The surface this antibody covers is built from two helices of the target, the strands beside them and their connecting loops. It offers a patch of hydrophobic side chains, with charged and polar groups close by. The target is the molybdopterin synthase sulfur carrier subunit, and our binder is an antibody Fv.

Here is the target: MDDLGSDIKAVKIKLLFFGSLAESMGEREIEVVLSKGTTISQLLDRFQLSDIVNNGVKVAINGEIIQNHGEIIADSSEVAFLPPFSGG

And here is the starting design: VH: EVQLVQSGAEVKKPGSSVKVSCKASGGTFSNYAISWVRQAPGQGLEWMGVIDPTFIAPNYAQKFQGRVTITADESTSTAYMELSSLRSEDTAVYYCARHAVKTTVPDREVYWGQGTLVTVSS VL: NFMLTQPHSVSESPGKTVTISCTRSSGSIGINGVQWYQQRPGSAPTTVIYDNSKRASGVPDRFSGSIDSSSNSASLTISGLKTEDEADYYCQSDNLLRIRLVFGGGTKLTVL

Backbone model:
């Protein structure tokens, strides 16, 4: 029953950042509220993440790496940004 | 020239609510976020929350979750901040600030409203 | 979340140069841009520096901003100090993805 929301036109998601990406940004997760129907591609564009994804950072939704960035982000999704393995 | 004009000072009793307005002119409202920042007497700047054109619901500082509501009306280029369950420590000057949401926006300078004094006293 | 730490106060004589530091606790300083605000008593803040080093409209070139990656800090430098520069100065940076603003604690500049 949590997060039924007072606004059915919105979805609440978590953005998760791992490895060196989390370290350089200084934060490992953040919650955002998006318009219902927002795609991964739109998310990347708004938050200026397209370049890092084009340069090797992977996008995963609920633990599964996805390649179709036209996919609509569902409510309560965890969208993870996974840098190439770097050890540090 | 970009200008943010806020509503006038208010005196409130504990337990009530206040709603402050911030009208932005001289720029494109939809390209920018509006943050609300307060300053208690003799204290620093404290960020409360933000609304921007890409989100339906705003993002709030954890301290104000559940008490603050930030809205915007694009047709009038006006943002609003409502703070409920007021207490004496909420006495502060409340500012709106317009800031860029992307690096591609040409005017990335931050502009401030004049401030709205909210006094909470019994 | 991260913090921005500023000295509580600094003072210097007219005509001299002062530097106000702003140290970031985690994550790299300057990536999301550092702003510097001037606030005179009884007035709203106004922007003096944005995007690390760019001067806001109407701000004289004796105000400058810089980033030092090795100490993870930003600096506001004011040369040729004038008595009118006496104010509180705040640094600010955005958090991850520019969703929230993080302010330093502020620095009171006294010009003696």
């Amino acid at each position: 029953m949590d997060d039924l929301g007072s606004d059915i036109k919105a979805v609440k998601i978590k953005l998760l950042f791992f490895g060196s990406l989390a370290e350089s940004m200084g934060e490992r997760e953040i919650e955002v509220v998006l318009s219902k129907g927002t795609t991964i591609s739109q998310l990347l564009d708004r938050f200026q993440l397209s370049d890092i994804v084009n340069n090797g950072v992977k996008v995963a939704i609920n633990g599964e790496i996805i390649q179709n960035h036209g996919e609509i982000i569902a409510d309560s999704s965890e969208v993870a940004f996974l840098p190439p393995f770097s050890g540090g | 020239e970009v200008q943010l004009v806020q509503s006038g000072a208010e005196v409130k009793k504990p337990g009530s609510s206040v709603k402050v307005s911030c009208k932005a002119s001289g720029g494109t409202f939809s390209n920018y976020a509006i943050s609300w920042v307060r300053q208690a007497p003799g204290q620093g700047l404290e960020w409360m929350g933000v609304i921007d054109p890409t989100f339906i619901a705003p993002n709030y500082a954890q301290k104000f979750q559940g008490r603050v509501t930030i809205t915007a009306d694009e047709s009038t280029s006006t943002a609003y901040m409502e703070l409920s369950s007021l207490r004496s420590e909420d006495t502060a000057v409340y500012y709106c600030a317009r800031h860029a949401v992307k690096t591609t926006v040409p005017d990335r300078e931050v502009y401030w409203g004049q401030g709205t004094l909210v006094t909470v006293s019994s | 979340n991260f913090m921005l730490t500023q000295p509580h106060s600094v003072s210097e004589s007219p005509g001299k140069t002062v530097t106000i530091s702003c140290t970031r606790s985690s994550g790299s300083i300057g990536i999301n841009g550092v702003q510097w605000y001037q606030q005179r008593p009884g007035s709203a803040p106004t922007t003096v520096i944005y995007d690390n080093s760019k001067r806001a409209s109407g701000v004289p070139d004796r105000f400058s901003g810089s980033i030092d990656s090795s100490s993870n800090s930003a600096s506001l430098t004011i040369s040729g100090l004038k008595t009118e520069d006496e104010a509180d100065y705040y640094c600010q940076s955005d958090n991850l993805l520019r969703i929230r603003l993080v302010f330093g604690g502020g620095t009171k500049l006294t010009v003696l």

However plausible they look, the structures and binding effects that follow are all computed, not measured. Numbering runs sequentially along each chain, without an antibody scheme. Binder residues are marked heavy or light, and the rest belong to the target. We compare each variant with the parent, the best design so far.

## Variant 1: light-chain edges

We begin with arginine in place of light Ser26, alanine in place of light Gly27 and proline in place of light Arg98. The serine grazes Gly26, the glycine skims Glu23 through Gly26, and the original arginine just reaches Arg46 and Gln48.

Predicted binding is reduced, so we keep the starting design. No reliable pose emerges to explain why, though losing a glycine and adding a proline could both restrict loop shape.

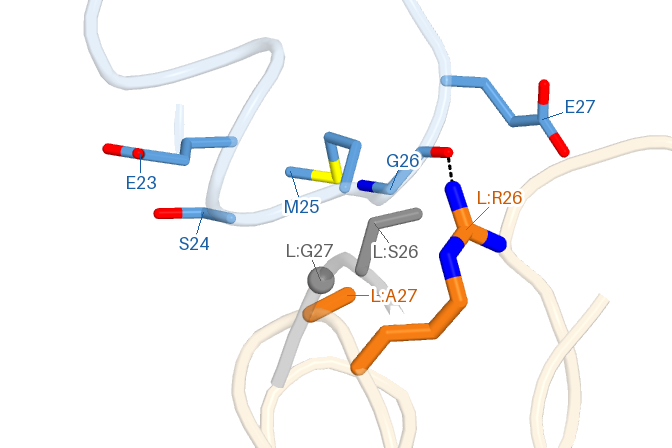
Alanine in place of light Gly27 and arginine in place of light Ser26 near Glu23 through Glu27, with old side chains gray, new ones orange and target residues blue. In every panel, a dashed line is a polar contact in that particular model; the text counts only contacts that most of the models share.

## Variant 2: light 28

Now take arginine in place of light Ser28, whose backbone in CDR-L1 hydrogen-bonds to the backbone of Ser24.

Predicted binding is greatly improved, and this becomes the parent. The backbone bond persists, while across the interface heavy Phe55 gains a hydrogen bond to Ser35 and heavy Asn59 gains one to Val33. The arginine adds no contact itself, so its local interactions don't explain the gain.

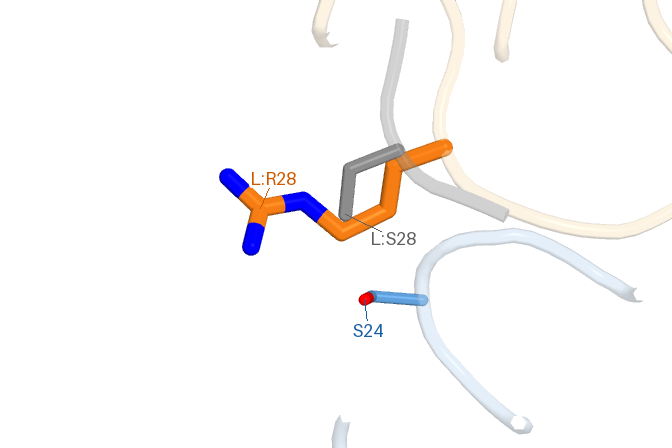
Arginine in place of light Ser28, beside Ser24.

## Variant 3: CDR-H2 and CDR-L1

Next come glutamate in place of heavy Asp52, asparagine in place of heavy Thr54 and aspartate in place of light Gly27. Heavy Asp52 forms a salt bridge with Arg46, which the threonine only brushes. The glycine skims Glu23 through Gly26.

The parent stays, because predicted binding is reduced. The glutamate keeps the bridge, and the asparagine's backbone bonds to Ser35. The new aspartate rests against Gly26, but CDR-L1 loses its hydrogen bonds to Ser24, Met25 and Gly26, a plausible source of the loss.

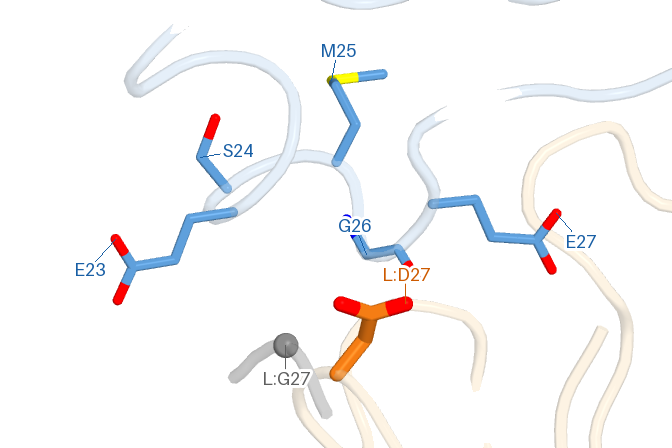
Aspartate in place of light Gly27, alongside Glu23 through Glu27.

## Variant 4: heavy 52

What about phenylalanine in place of heavy Asp52, the salt-bridge partner of Arg46?

Predicted binding is sharply reduced, and we discard the change. The pose is too uncertain to read, but a bulky, neutral ring cannot replace that charge pairing, which probably matters here.

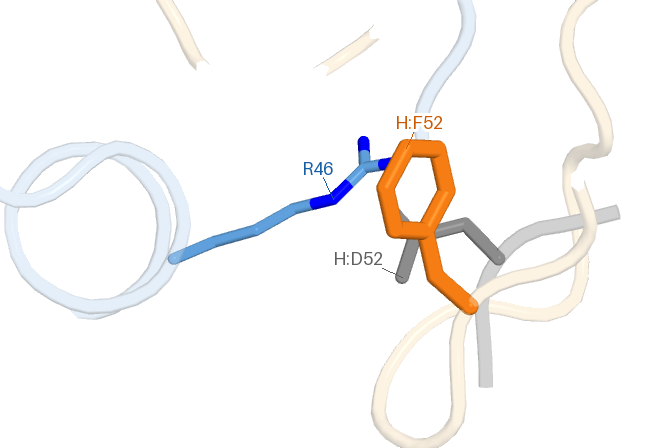
Phenylalanine in place of heavy Asp52, with Arg46.

## Variant 5: three loops

Here we have arginine in place of heavy Thr103, serine in place of light Arg28 and asparagine in place of light Ile99. The threonine hydrogen-bonds to Gln48, light Arg28 bonds to the Ser24 backbone, and the isoleucine lies against Val32 and Phe47.

Together they improve predicted binding, and all three carry forward. The pose shifts. Heavy Arg103 still bonds to Gln48, the restored serine holds Ser24, and light Asn99 trades hydrophobic contact for a hydrogen bond to Arg46. The heavy Val101 backbone also reaches Gln48. This polar network may be the benefit, but we can't credit any single change.

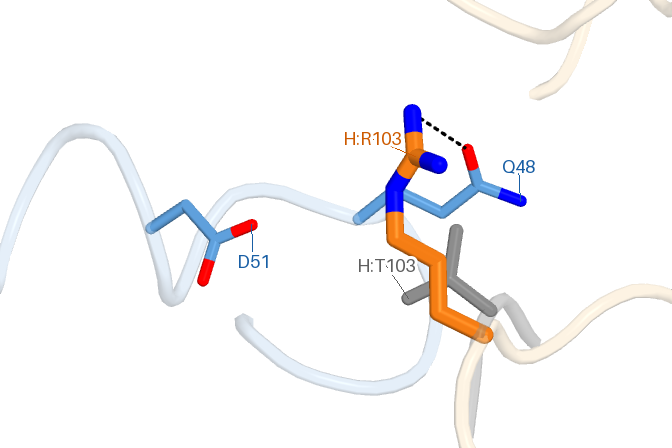
Arginine in place of heavy Thr103 near Gln48 and Asp51, with the old binder laid onto the new pose.

## Variant 6: side-chain sizes

Consider valine in place of heavy Ile56, tyrosine in place of light Gly27 and serine in place of light Asn32. The isoleucine touches Lys9, Ala10 and Ser35, the glycine skims Glu23 through Gly26, and the asparagine hydrogen-bonds to Gln48.

We see a large reduction in predicted binding and keep the parent. Valine meets Ala10, Val33 and Leu34, while serine scarcely reaches Gln48. Tyrosine leans on Glu23 and Gly26, and its loop loses contacts with Ser24 and Met25. A disturbed CDR-L1 seems the likeliest cause.

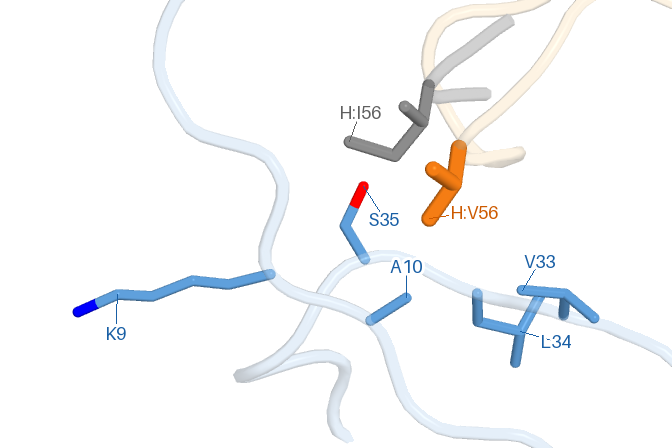
Valine in place of heavy Ile56, among Lys9, Ala10 and Val33 through Ser35.

## Variant 7: both chains

This variant has tyrosine in place of heavy Ile56, glutamine in place of light Ile31 and lysine in place of light Arg98. Heavy Ile56 touches Lys9, Ala10 and Ser35, and light Ile31 covers Ser24 and Met25. The arginine pairs with Glu27 and touches Ile30.

Predicted binding is reduced, so none is kept. Tyrosine adds a backbone bond to Val33 and lysine preserves the salt bridge, but lysine lets go of Ile30 and glutamine of Met25. Those losses, along with the Ser24 backbone bond, may outweigh the gains.

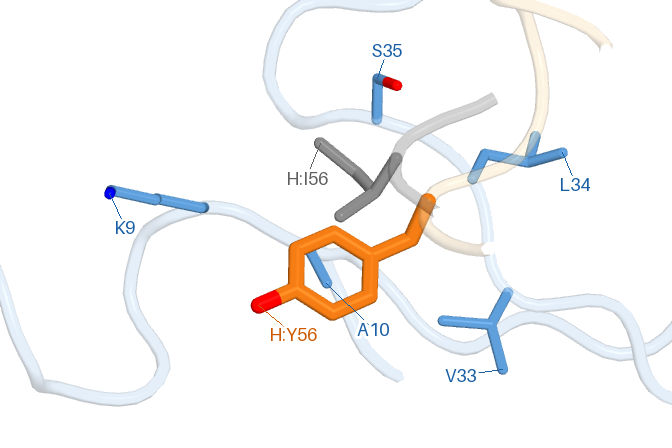
Tyrosine in place of heavy Ile56, among Lys9, Ala10 and Val33 through Ser35.

## Variant 8: across the interface

Now we put arginine in place of heavy Lys102, glycine in place of light Ser28 and isoleucine in place of light Leu97. The lysine touches Asp45, the serine holds Ser24, and the leucine nestles among Phe17, Met25, Glu27, Ile30 and Phe47.

The parent stands, with predicted binding greatly reduced in the variant despite a new salt bridge to Asp45. Glycine keeps the backbone bond and isoleucine most of the packing, but CDR-L1 loses contacts with Met25 and Gln48. Extra flexibility or altered branching might unsettle the light-chain loops.

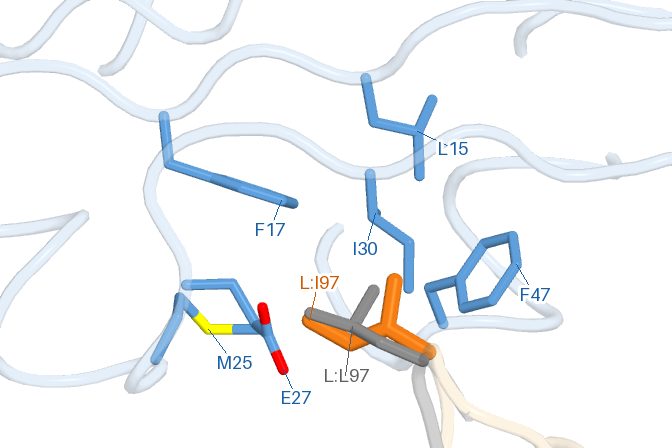
Isoleucine in place of light Leu97, with Phe17, Met25, Ile30 and Phe47.

## Variant 9: light 99

Suppose we put arginine in place of light Asn99, which hydrogen-bonds to Arg46 from CDR-L3.

This strongly reduces predicted binding, so asparagine stays. The arginine finds no stable partner, and heavy Val101 and light Asn32 lose their bonds to Gln48. A long, positive side chain probably fits poorly beside the positive Arg46.

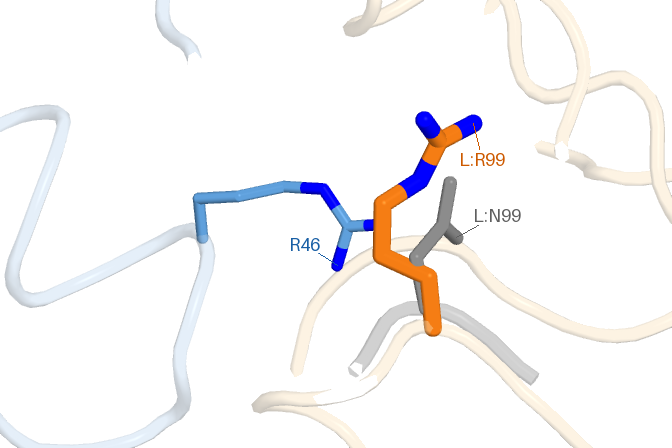
Arginine in place of light Asn99, near Arg46.

## Variant 10: heavy-chain loops

Take valine in place of heavy Ile56, tyrosine in place of heavy His99 and serine in place of heavy Thr104. The isoleucine touches Lys9, Ala10 and Ser35, the histidine has no lasting target contact, and the threonine rests on Asp45.

Predicted binding is improved, giving us a new parent. Valine keeps the same neighbors, and tyrosine makes no lasting contact either. Serine hydrogen-bonds to Asp45 through both side chain and backbone, and the heavy Arg103 backbone joins in. That network is an attractive explanation, although the serine is never tested alone.

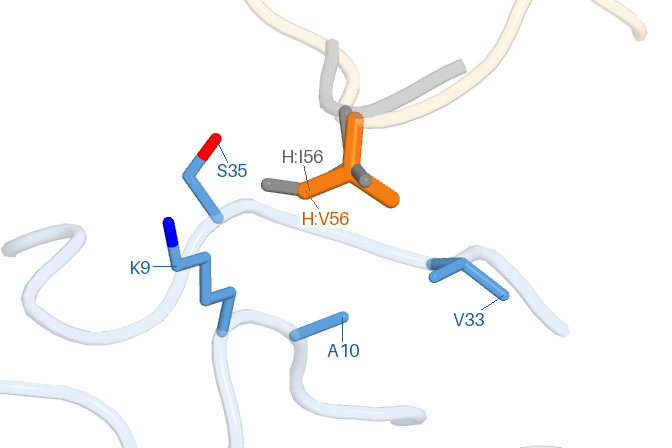
Valine in place of heavy Ile56, with Lys9, Ala10, Val33 and Ser35.

## Variant 11: light 33

Next is proline in place of light Gly33, which makes no consistent contact with the target.

Predicted binding is essentially unchanged, and the parent keeps glycine. Proline brushes Gln48, light Asn32 loses its bond there, and heavy Arg103 gains a salt bridge to Asp51. Gains and losses may roughly cancel.

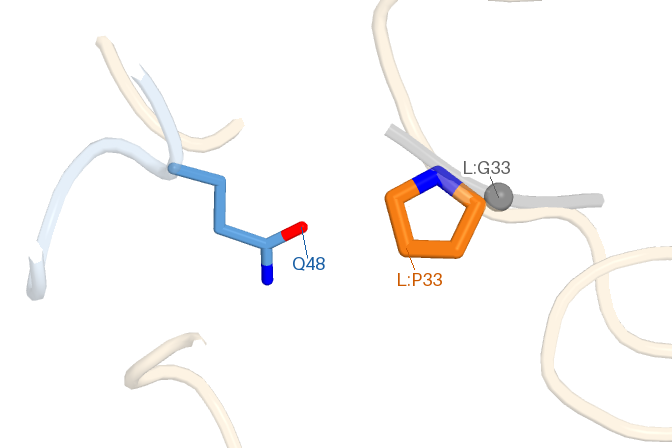
Proline in place of light Gly33, near Gln48.

## Variant 12: light 96

How about isoleucine in place of light Leu96, which lies against Phe47 and Gln48?

This leaves predicted binding about the same, and leucine stays. A few heavy-chain contacts slip, but isoleucine covers the same two residues, suggesting that either hydrophobic shape serves.

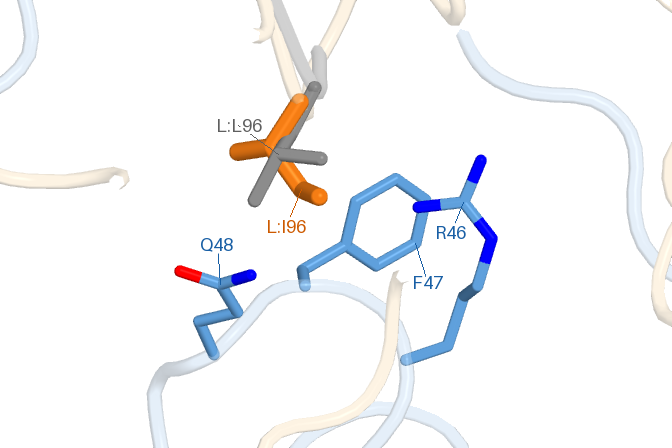
Isoleucine in place of light Leu96, beside Arg46, Phe47 and Gln48.

## Variant 13: light 97

One position along, we have tyrosine in place of light Leu97, which sits in the hydrophobic patch around Phe17, Met25, Ile30 and Phe47.

Predicted binding is reduced, and the change is dropped. Tyrosine reaches further, to Leu15 and Leu49, and bonds to the Phe47 backbone, yet CDR-H2 loses contacts with Ser35. Perhaps fitting the larger ring costs the binder its seating elsewhere.

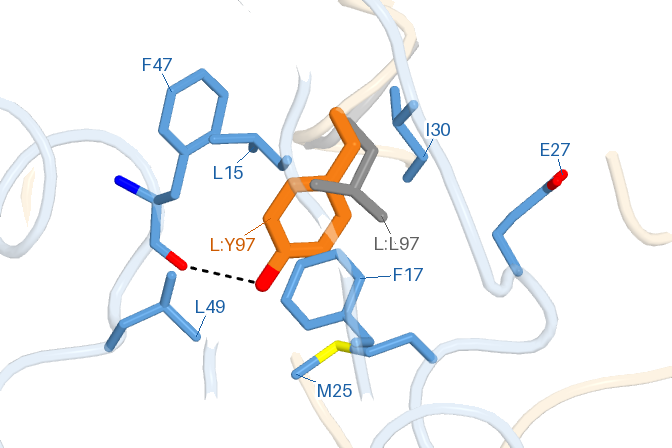
Tyrosine in place of light Leu97, among Leu15, Phe17, Met25, Ile30, Phe47 and Leu49.

## Variant 14: heavy 54

Now consider isoleucine in place of heavy Thr54. The threonine bonds to Ser35 through its backbone and to Arg46 through its hydroxyl.

The result is reduced predicted binding, so threonine remains. Isoleucine still bonds to Ser35 and touches Arg46, but it has no hydroxyl, and the missing hydrogen bond is the likely cost.

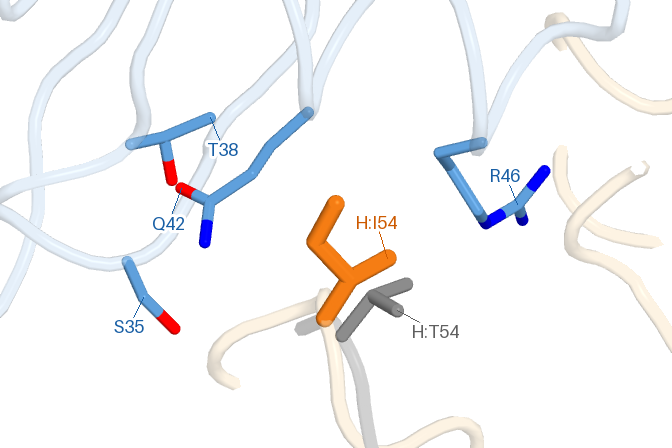
Isoleucine in place of heavy Thr54, with Ser35, Thr38, Gln42 and Arg46.

## Variant 15: packing positions

We combine isoleucine in place of heavy Phe55, glutamine in place of light Ser28 and tyrosine in place of light Leu97. The phenylalanine lies against Leu34 and Arg46, the serine holds Ser24, and the leucine occupies the hydrophobic patch.

Predicted binding is reduced, and the parent stays. Isoleucine misses Leu34, glutamine keeps the Ser24 bond, and tyrosine reaches Leu49. Since the tyrosine is unfavorable alone, it may account for the result, leaving the other changes hard to judge.

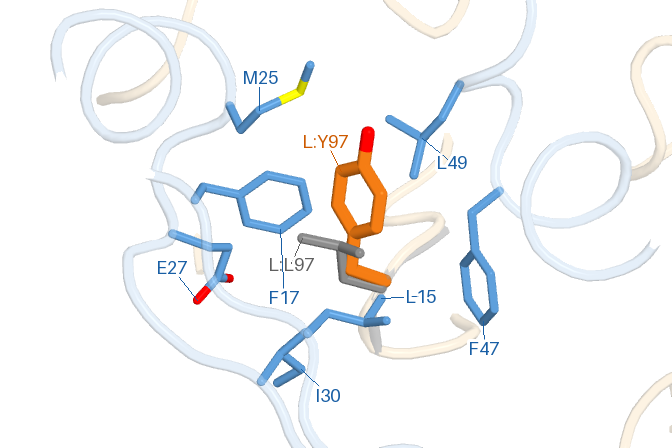
Tyrosine in place of light Leu97, with Phe17, Met25, Ile30, Phe47 and Leu49.

## Variant 16: heavy 103

Here is tyrosine in place of heavy Arg103, which bonds to Asp45 through its backbone and to Gln48 through its side chain.

The change reduces predicted binding, and we keep arginine. Tyrosine preserves the backbone bonds and spreads over Asp45, Gln48, Ser50 and Asp51. That packing apparently can't replace the Gln48 hydrogen bond, or perhaps the positive charge near two aspartates.

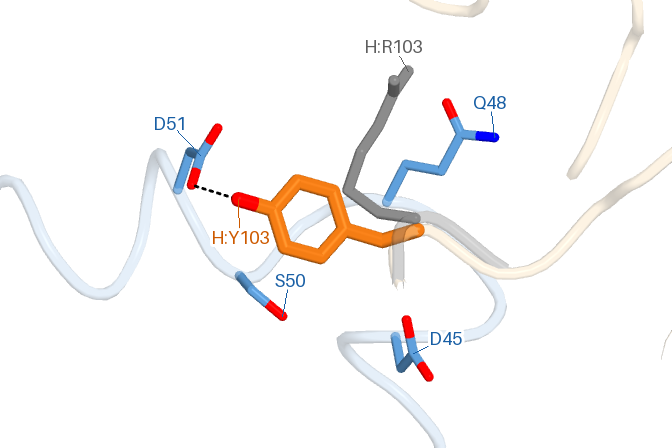
Tyrosine in place of heavy Arg103, with Asp45, Gln48, Ser50 and Asp51.

## What this target wants

The best design is variant 10, with predicted binding greatly improved over the start. It carries heavy Val56, heavy Tyr99, heavy Arg103, heavy Ser104 and light Asn99.

Here is its sequence: VH: EVQLVQSGAEVKKPGSSVKVSCKASGGTFSNYAISWVRQAPGQGLEWMGVIDPTFVAPNYAQKFQGRVTITADESTSTAYMELSSLRSEDTAVYYCARYAVKRSVPDREVYWGQGTLVTVSS VL: NFMLTQPHSVSESPGKTVTISCTRSSGSIGINGVQWYQQRPGSAPTTVIYDNSKRASGVPDRFSGSIDSSSNSASLTISGLKTEDEADYYCQSDNLLRNRLVFGGGTKLTVL

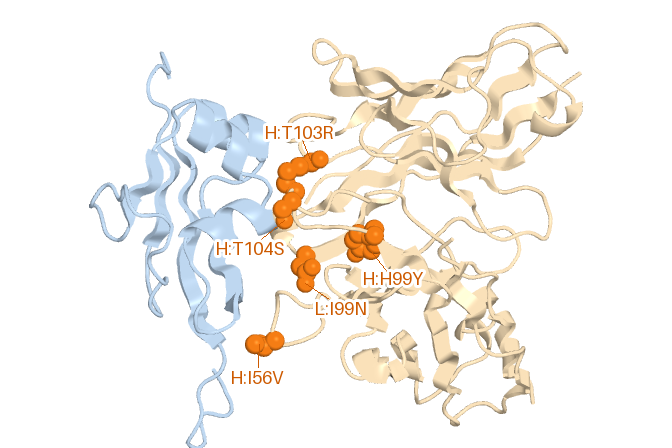
The whole final complex, with the target pale blue, the binder pale orange and side chains that differ from the start as orange spheres.

The predictions favor polar partners around Asp45, Arg46 and Gln48. Arg46 takes a carboxylate at heavy 52, a hydroxyl at heavy 54 and a neutral amide at light 99, each supported by a single-change variant. Arginine is preferred to tyrosine at heavy 103, beside Gln48. The evidence for serine at heavy 104 against Asp45, and for asparagine at light 32 against Gln48, comes only from combined changes.

On the hydrophobic patch, the predictions favor leucine at light 97 and accept leucine or isoleucine at light 96. Light 28 holds Ser24 through its backbone with every side chain tried. Glycine is the cautious choice at light 27, though its replacements are never tested alone.

They argue against a bulky ring at heavy 52, a hydrophobic substitute at heavy 54 and a positive charge at light 99. Nor do they reward size for its own sake: tyrosine at light 97 or heavy 103 touches more of the target, yet reduces predicted binding.